Interviewer: The target is a PTS EIIB type-2 domain-containing protein from the Terrabacteria group: MKTIIVACGGGIATSATCATKINMALEERGLSNLAKAEAVDIKSLDNFIKTADVYVSVTPMRGVVQSYDIPVISGIPLLTGMGKDACIDEIVKALK

The starting minibinder is: SQAARNERILDRAIRRMRRLLDREVRKVRKRSPASADYLEDMFEVIVEHFRKYGRKATAKGASARRFAREQEAVFRKILAIMMADQ

This is the structural model for those sequences.
Amino acid sequence: MKTIIVACGGGIATSATCATKINMALEERGLSNLAKAEAVDIKSLDNFIKTADVYVSVTPMRGVVQSYDIPVISGIPLLTGMGKDACIDEIVKALK
Amino acid sequence: SQAARNERILDRAIRRMRRLLDREVRKVRKRSPASADYLEDMFEVIVEHFRKYGRKATAKGASARRFAREQEAVFRKILAIMMADQ
Repeated sequence: MKTIIVACGGGIATSATCATKINMALEERGLSNLAKAEAVDIKSLDNFIKTADVYVSVTPMRGVVQSYDIPVISGIPLLTGMGKDACIDEIVKALK
Repeated sequence: SQAARNERILDRAIRRMRRLLDREVRKVRKRSPASADYLEDMFEVIVEHFRKYGRKATAKGASARRFAREQEAVFRKILAIMMADQ
């Protein structure tokens, strides 16, 4: 089972909301045994990213270059609900 | 043009969402300028996302007014979640 970490610059409530949406979407697709999404505090991100398989970022990403060793995917579609299926498709593709 | 009319409808919705945001930012800025800056930055990302999907939906024939109304309701929920973090 792989690990998806979700982080938001505003705090745990936003990232937890998005993590729940990921886990529900995985369950709807019959993929609950593939991965689990876990919300983490952005201040702890560097610790958790060492053992994560995918990072879903719910942060303002304007012009910031990300240099993590794992796939980074924007979680904004999970927050807004627009483009959610494409976002989940990207996450699943990144896990394989 | 229809595209221009749709754009004006989307822009009006953005202005309404901005007013909601501004009320909450004013509450937060006194105690945490960094939190206020974060909310402003998130709003710009949400607006960019809203415009992208609004243009996409209306190009396929969806009502700009219906899209805007539905997404303003979603924005109120997003704002509440973000404020719970503040």

Where do they meet?

Designer: Binder helices 2 and 3 cover the target's Gly9 to Thr14 loop and helix start, its Thr59 to Arg62 loop, and a largely hydrophobic patch from Ile76 to Gly83. All structures and verdicts here come from computation, with no affinity measured. Each candidate is compared with the baseline, the best design so far.

Interviewer: What does Met42Leu + Tyr53Ile + Ala84Trp do to the binder?

Designer: Predicted affinity falls sharply. Leu42 keeps target Pro60 but loses Thr59, Ile53 keeps target Met82 but loses Gly83, and Trp84 only grazes target Ala13. The shorter side chains may cover too little, though no swap can be singled out.

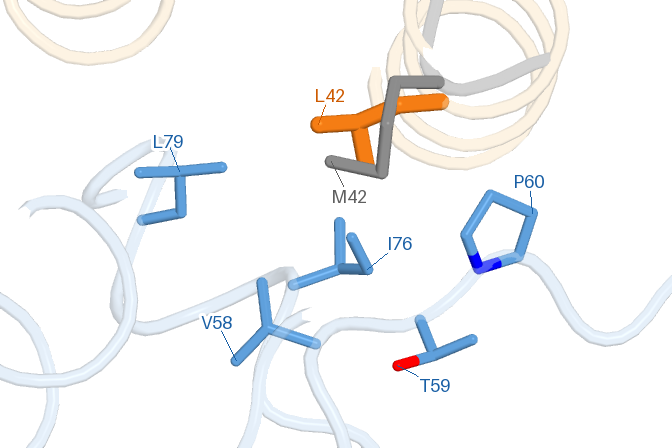
Met42Leu near target Thr59 and Pro60, with the old side chain gray, the new one orange and target residues blue. Here and below, any dashes link polar atoms that lie close in one sampled model; the description keeps to bonds found in a majority of the models.

Interviewer: And Tyr38Phe + His49Leu + Ile78Lys?

Designer: It is predicted to be very damaging. Phe38 lacks the hydroxyl that bonded to target Gly10's backbone, and Leu49 cannot make histidine's hydrogen bonds to target Thr80 and Met82. Lys78 leaves Thr80 and brings positive charge near target Lys21, which may repel it.

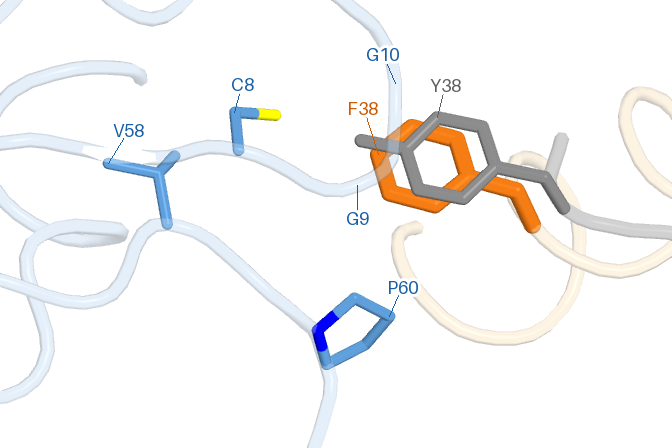
Tyr38Phe beside target Cys8, Gly9, Gly10 and Pro60.

Interviewer: How about Asp41His + His49Asn + Asp85Leu?

Designer: Predicted affinity is much lower. The original residues touched all three parts of the site, with Asp41 on target Pro60, His49 at Thr80 and Asp85 at Ala13 and Thr14. The new complex is too uncertain for its contacts to explain anything.

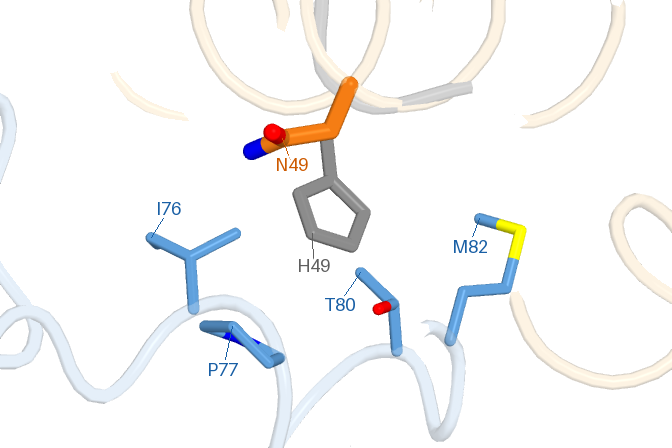
His49Asn laid onto the earlier design's pose, near target Ile76, Thr80 and Met82.

Interviewer: What happens with Tyr38Phe + Met42Ile + Ile81Leu?

Designer: This is predicted to be tolerated, with no real gain, so the baseline stays. Phe38 again loses its bond to target Gly10 but adds packing on Cys8. Ile42 trades target Pro60 for Ile76, and Leu81 extends to target Thr17. Similar hydrophobic side chains seem acceptable here.

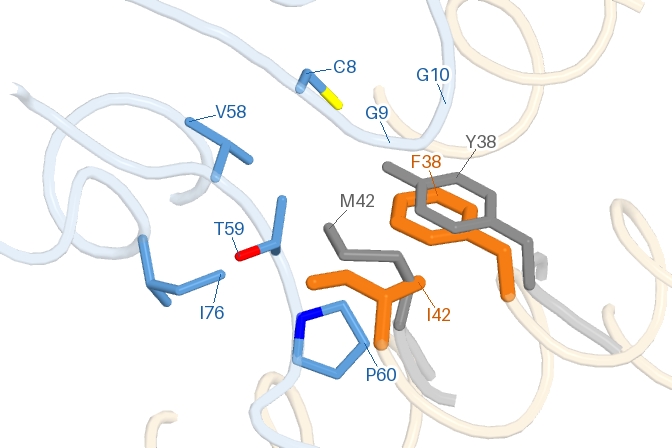
Tyr38Phe + Met42Ile among target Cys8, Gly10, Thr59, Pro60 and Ile76.

Interviewer: And His49Phe + Asp85Asn + Gln86Thr?

Designer: Predicted affinity drops steeply. The swaps remove His49's polar ring and Asp85's charge, while Gln86 only brushed target Gly10. No reliable arrangement emerges, so the cause stays open.

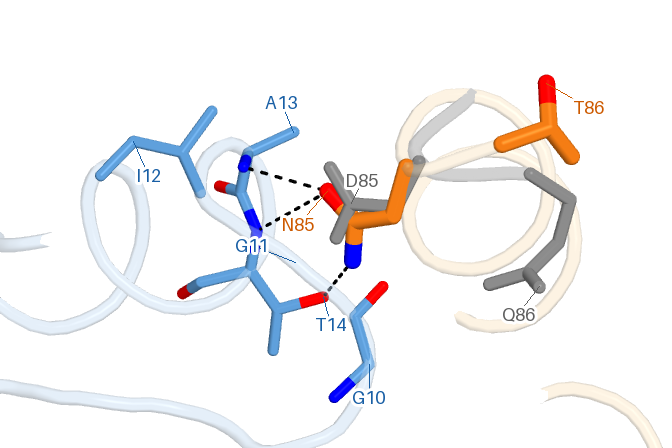
Asp85Asn + Gln86Thr beside target Gly10 through Thr14.

Interviewer: What about Asp85Phe alone?

Designer: It is predicted to be damaging. Asp85 hydrogen bonds to the backbone of target Ala13 and Thr14 and to Thr14's side chain, whereas Phe85 merely rests on Ala13. Binder Tyr38 also loses its bond to target Gly10. A helix start exposes backbone NH groups, which probably suit a carboxylate better than a ring.

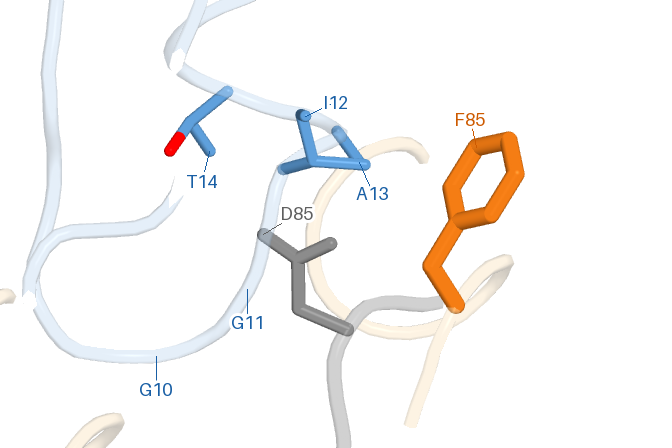
Asp85Phe beside target Gly10, Gly11, Ala13 and Thr14.

Interviewer: And His49Thr alone?

Designer: Predicted affinity is lower. Histidine packed on target Ile76, Pro77, Thr80 and Met82 and hydrogen bonded to the latter pair. Threonine retains only packing on Met82, perhaps because it is too short to reach across the patch.

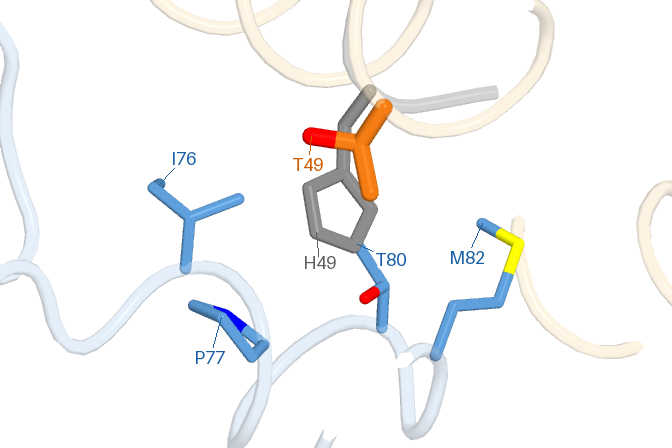
His49Thr facing target Ile76, Pro77, Thr80 and Met82.

Interviewer: How does Val45Leu + Ile78Ala + Asp85Gln fare?

Designer: Predicted affinity falls a long way. Leu45 keeps valine's contacts with target Pro60 and Ile76, but Ala78 loses target Thr80. Gln85 still hydrogen bonds to target Ala13 and Thr14, so those bonds alone are not enough. The missing charge or thinner packing could be responsible.

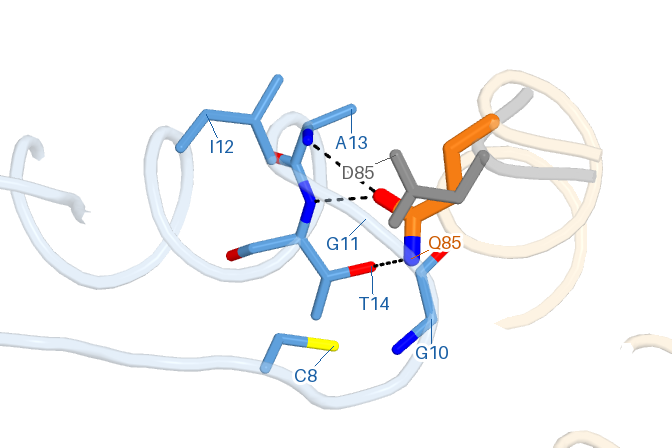
Asp85Gln beside target Gly10, Gly11, Ala13 and Thr14.

Interviewer: What about Val45Asp + Val74Ala + Ile78Thr?

Designer: The combination is predicted to be damaging. Asp45 exchanges valine's packing for a bond to target Met61's backbone and a salt bridge with Arg62. However, Ala74 hardly reaches target Thr80, and Thr78 leaves it while bonding to target Leu79's backbone. Binder Tyr38 also loses target Gly10. The losses may outweigh the new polar contacts.

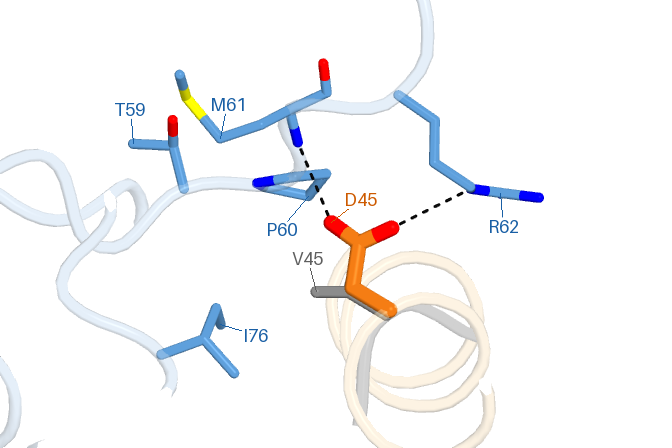
Val45Asp near target Pro60, Met61 and Arg62.

Interviewer: And Ile78Pro + Ile81Val + Asp85Gln?

Designer: Predicted affinity is far lower. Pro78 loses target Thr80 and may distort binder helix 3. Val81 gives up target Ala13 and scarcely meets Thr14. Gln85 again preserves the hydrogen bonds there, without the charge.

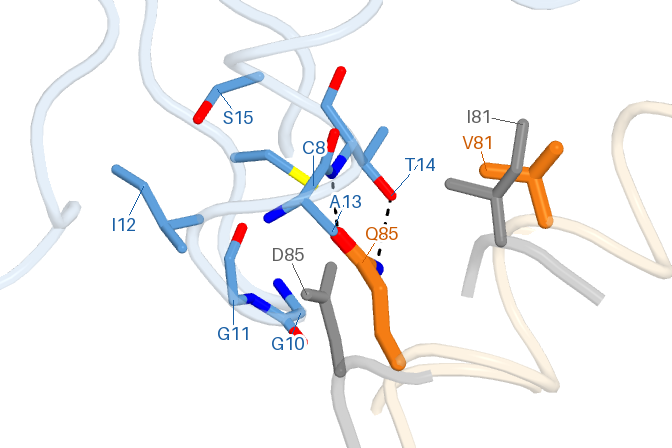
Asp85Gln + Ile81Val near target Gly11, Ala13 and Thr14.

Interviewer: What does Val45Asp do by itself?

Designer: Predicted affinity rises, and this becomes the baseline. Where valine packed on target Pro60 and Ile76, aspartate hydrogen bonds to Met61's backbone. Binder Tyr38 shifts its bonding from target Gly10 to the backbones of Gly9 and Val58, and binder Met42 gains Val58. The benefit may come from this wider resettling. It also suggests that the swaps at 74 and 78 held back the earlier Asp45 candidate.

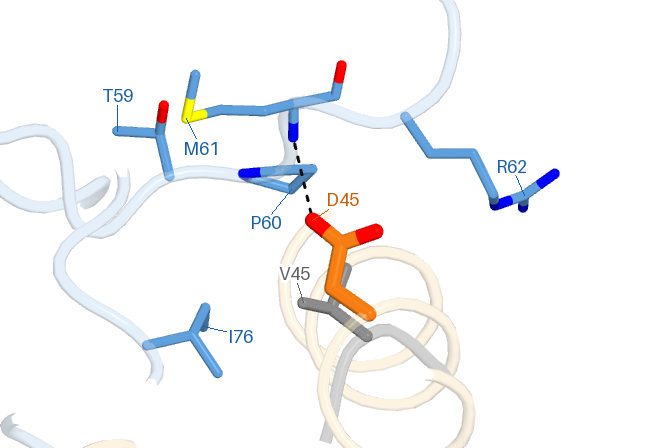
Val45Asp beside target Pro60, Met61 and Ile76.

Interviewer: From there, what about Met42Leu + His49Glu + Gln71Ser?

Designer: Predicted affinity is essentially unchanged, and the baseline holds. Leu42 keeps only target Thr59, Glu49 keeps only Ile76 and loses histidine's hydrogen bonds, and Ser71 nearly leaves target Met82. A new salt bridge from binder Asp37 to target Arg62 may compensate, so the bonds at 49 do not seem indispensable.

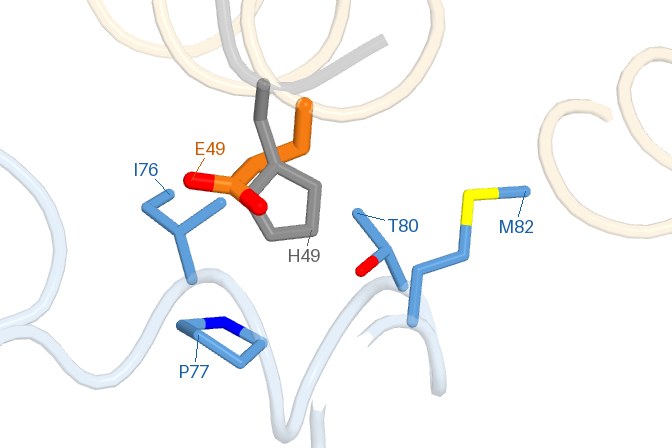
His49Glu near target Ile76, Pro77, Thr80 and Met82.

Interviewer: And Asp45Ser + His49Arg + Phe67Trp?

Designer: Predicted affinity falls. Ser45 retains the bond to target Met61 but lacks the charge. Arg49 bonds to target Met82's backbone but loses Thr80. Trp67 packs on Met82 as phenylalanine did, while binder Gln71 and Val74 lose their contacts, possibly displaced by the bulkier newcomers.

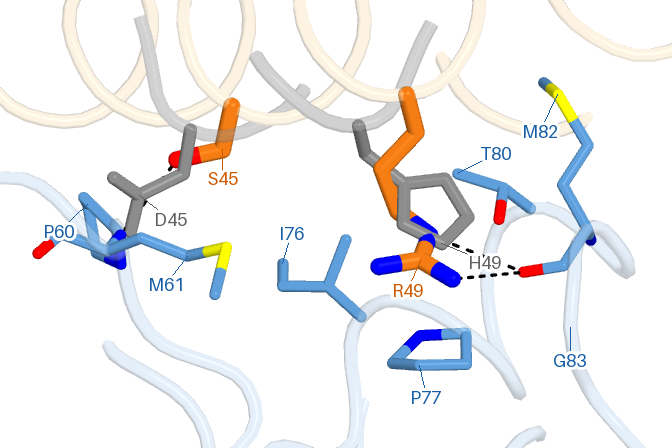
His49Arg + Asp45Ser near target Met61, Ile76, Thr80 and Met82.

Interviewer: What about Ser35His?

Designer: It is predicted to be damaging. Neither side chain, in binder helix 2, touches the target consistently. Nearby Tyr38 loses its bond to target Gly9, which suggests an indirect effect, but the contacts give no clear explanation.

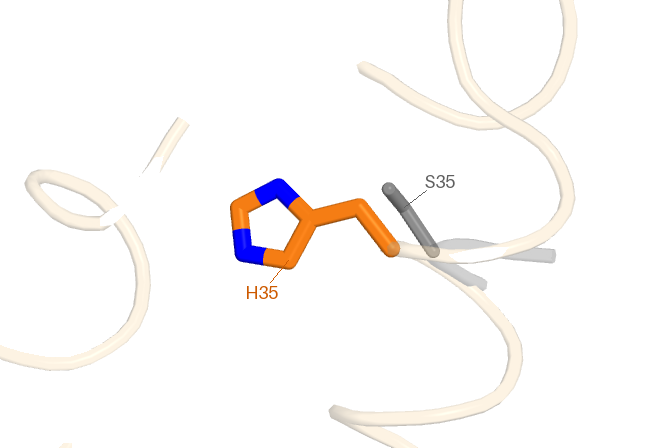
Ser35His, with no target residue close enough to be drawn.

Interviewer: And Asp41Ile + Glu48Val + Val74Tyr?

Designer: Predicted affinity is much lower. Acids near target Pro60 and Arg62 disappear, and a large ring replaces the valine on target Thr80. Lost charge or crowding might matter, but the binder's placement is too uncertain to tell.

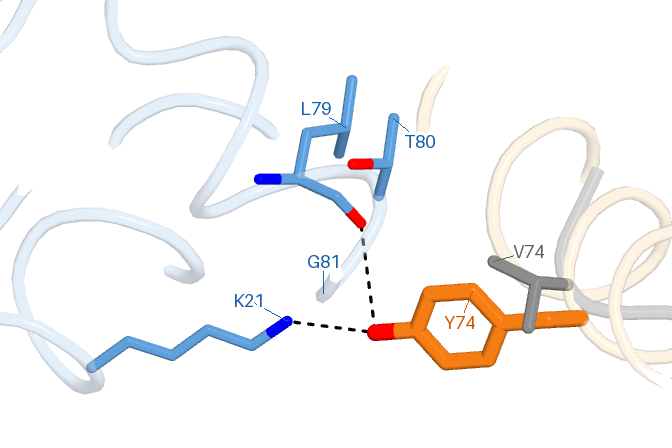
Val74Tyr near target Lys21, Leu79, Thr80 and Gly81.

Interviewer: How about Phe67Tyr + Gln71Ile + Val74Leu?

Designer: These swaps are predicted to be tolerated, without displacing the baseline. Tyr67 stays on target Met82 and Leu74 on Thr80. Ile71 makes less contact with Met82, while binder Phe50 gains both target residues. This edge appears to accept some repacking.

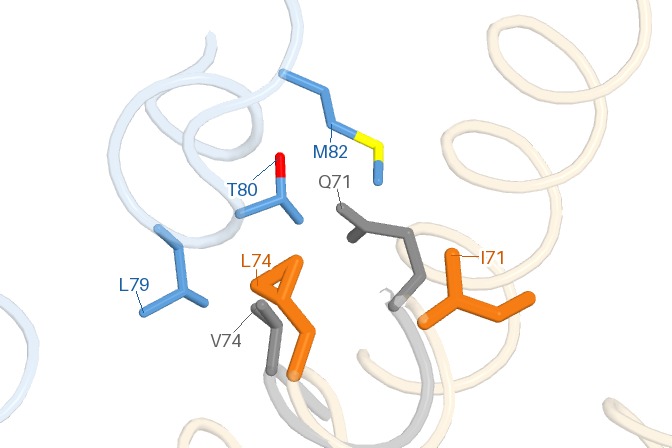
Val74Leu + Gln71Ile beside target Leu79, Thr80 and Met82.

Interviewer: And Asp45Thr + Val74Ile + Ile78Gln?

Designer: Predicted affinity falls heavily. Thr45 still bonds to target Met61, but binder Tyr38 returns to target Gly10, abandoning its bonds to Gly9 and Val58. Ile74 only skims target Leu79 and Thr80, and Gln78 loses Thr80. Both the shifted tyrosine and the weaker packing could contribute.

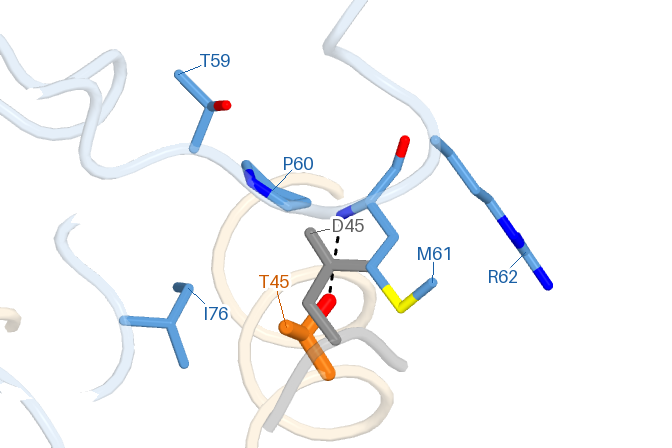
Asp45Thr near target Pro60, Met61 and Ile76.

Interviewer: What about His49Asn + Glu70Lys + Val74Ala?

Designer: It is predicted to be advantageous and becomes the baseline. Asn49 packs less widely than histidine but keeps the hydrogen bonds to target Thr80 and Met82's backbone. Lys70 reaches Met82, where glutamate made no steady contact. Ala74 largely withdraws from Thr80, while binder Ile46 and Phe50 gain it. Smaller side chains may let helix 2 settle closer, though no swap is isolated. Asn49 and Ala74 each appeared in a poorer candidate, so context matters.

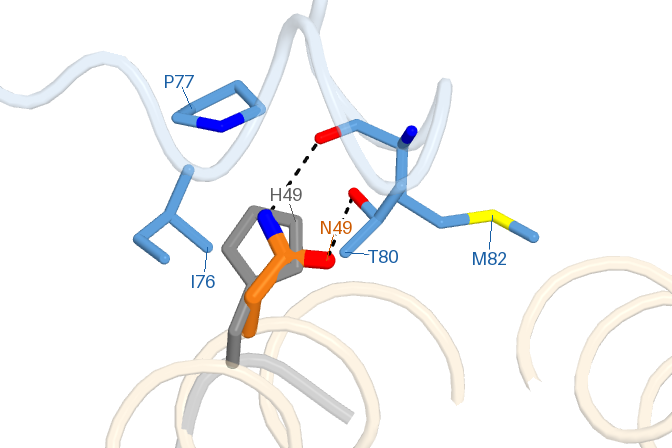
His49Asn facing target Ile76, Pro77, Thr80 and Met82.

Interviewer: Which design is best overall?

Designer: That one, carrying Val45Asp + His49Asn + Glu70Lys + Val74Ala. Its predicted affinity is far higher than the start's, and its modelled interface is confident: SQAARNERILDRAIRRMRRLLDREVRKVRKRSPASADYLEDMFEDIVENFRKYGRKATAKGASARRFARKQEAAFRKILAIMMADQ

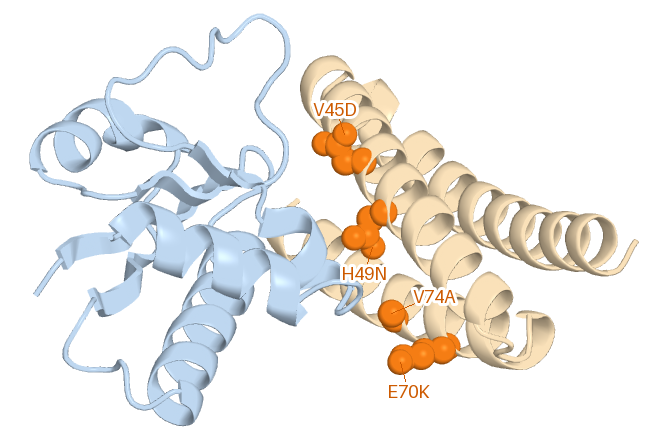
The final complex, with the target pale blue, the binder pale orange and side chains differing from the start as orange spheres.

Interviewer: What does this target want from a binder?

Designer: The predictions favor Asp85 at the target's Ile12 to Thr14 helix start, with a hydrophobic residue such as Ile81 beside it. They favor an aromatic residue at 38 against the target's glycine loop, and aspartate at 45, which in the final model bonds to target Thr59. Nearby, binder Asp37 and Asp41 form salt bridges with target Arg62.

At target Thr80 and Met82, they favor asparagine or histidine at 49 for hydrogen bonding, surrounded by packing from binder Ile46, Phe50, Tyr53, Phe67 and Ile78. Positions 42, 71 and 74 allow some variation.

They argue against Phe85, Thr49 and His35, each damaging alone. Every candidate replacing Asp85 or Ile78 also has lower predicted affinity, although Ile78 is only ever changed alongside other residues.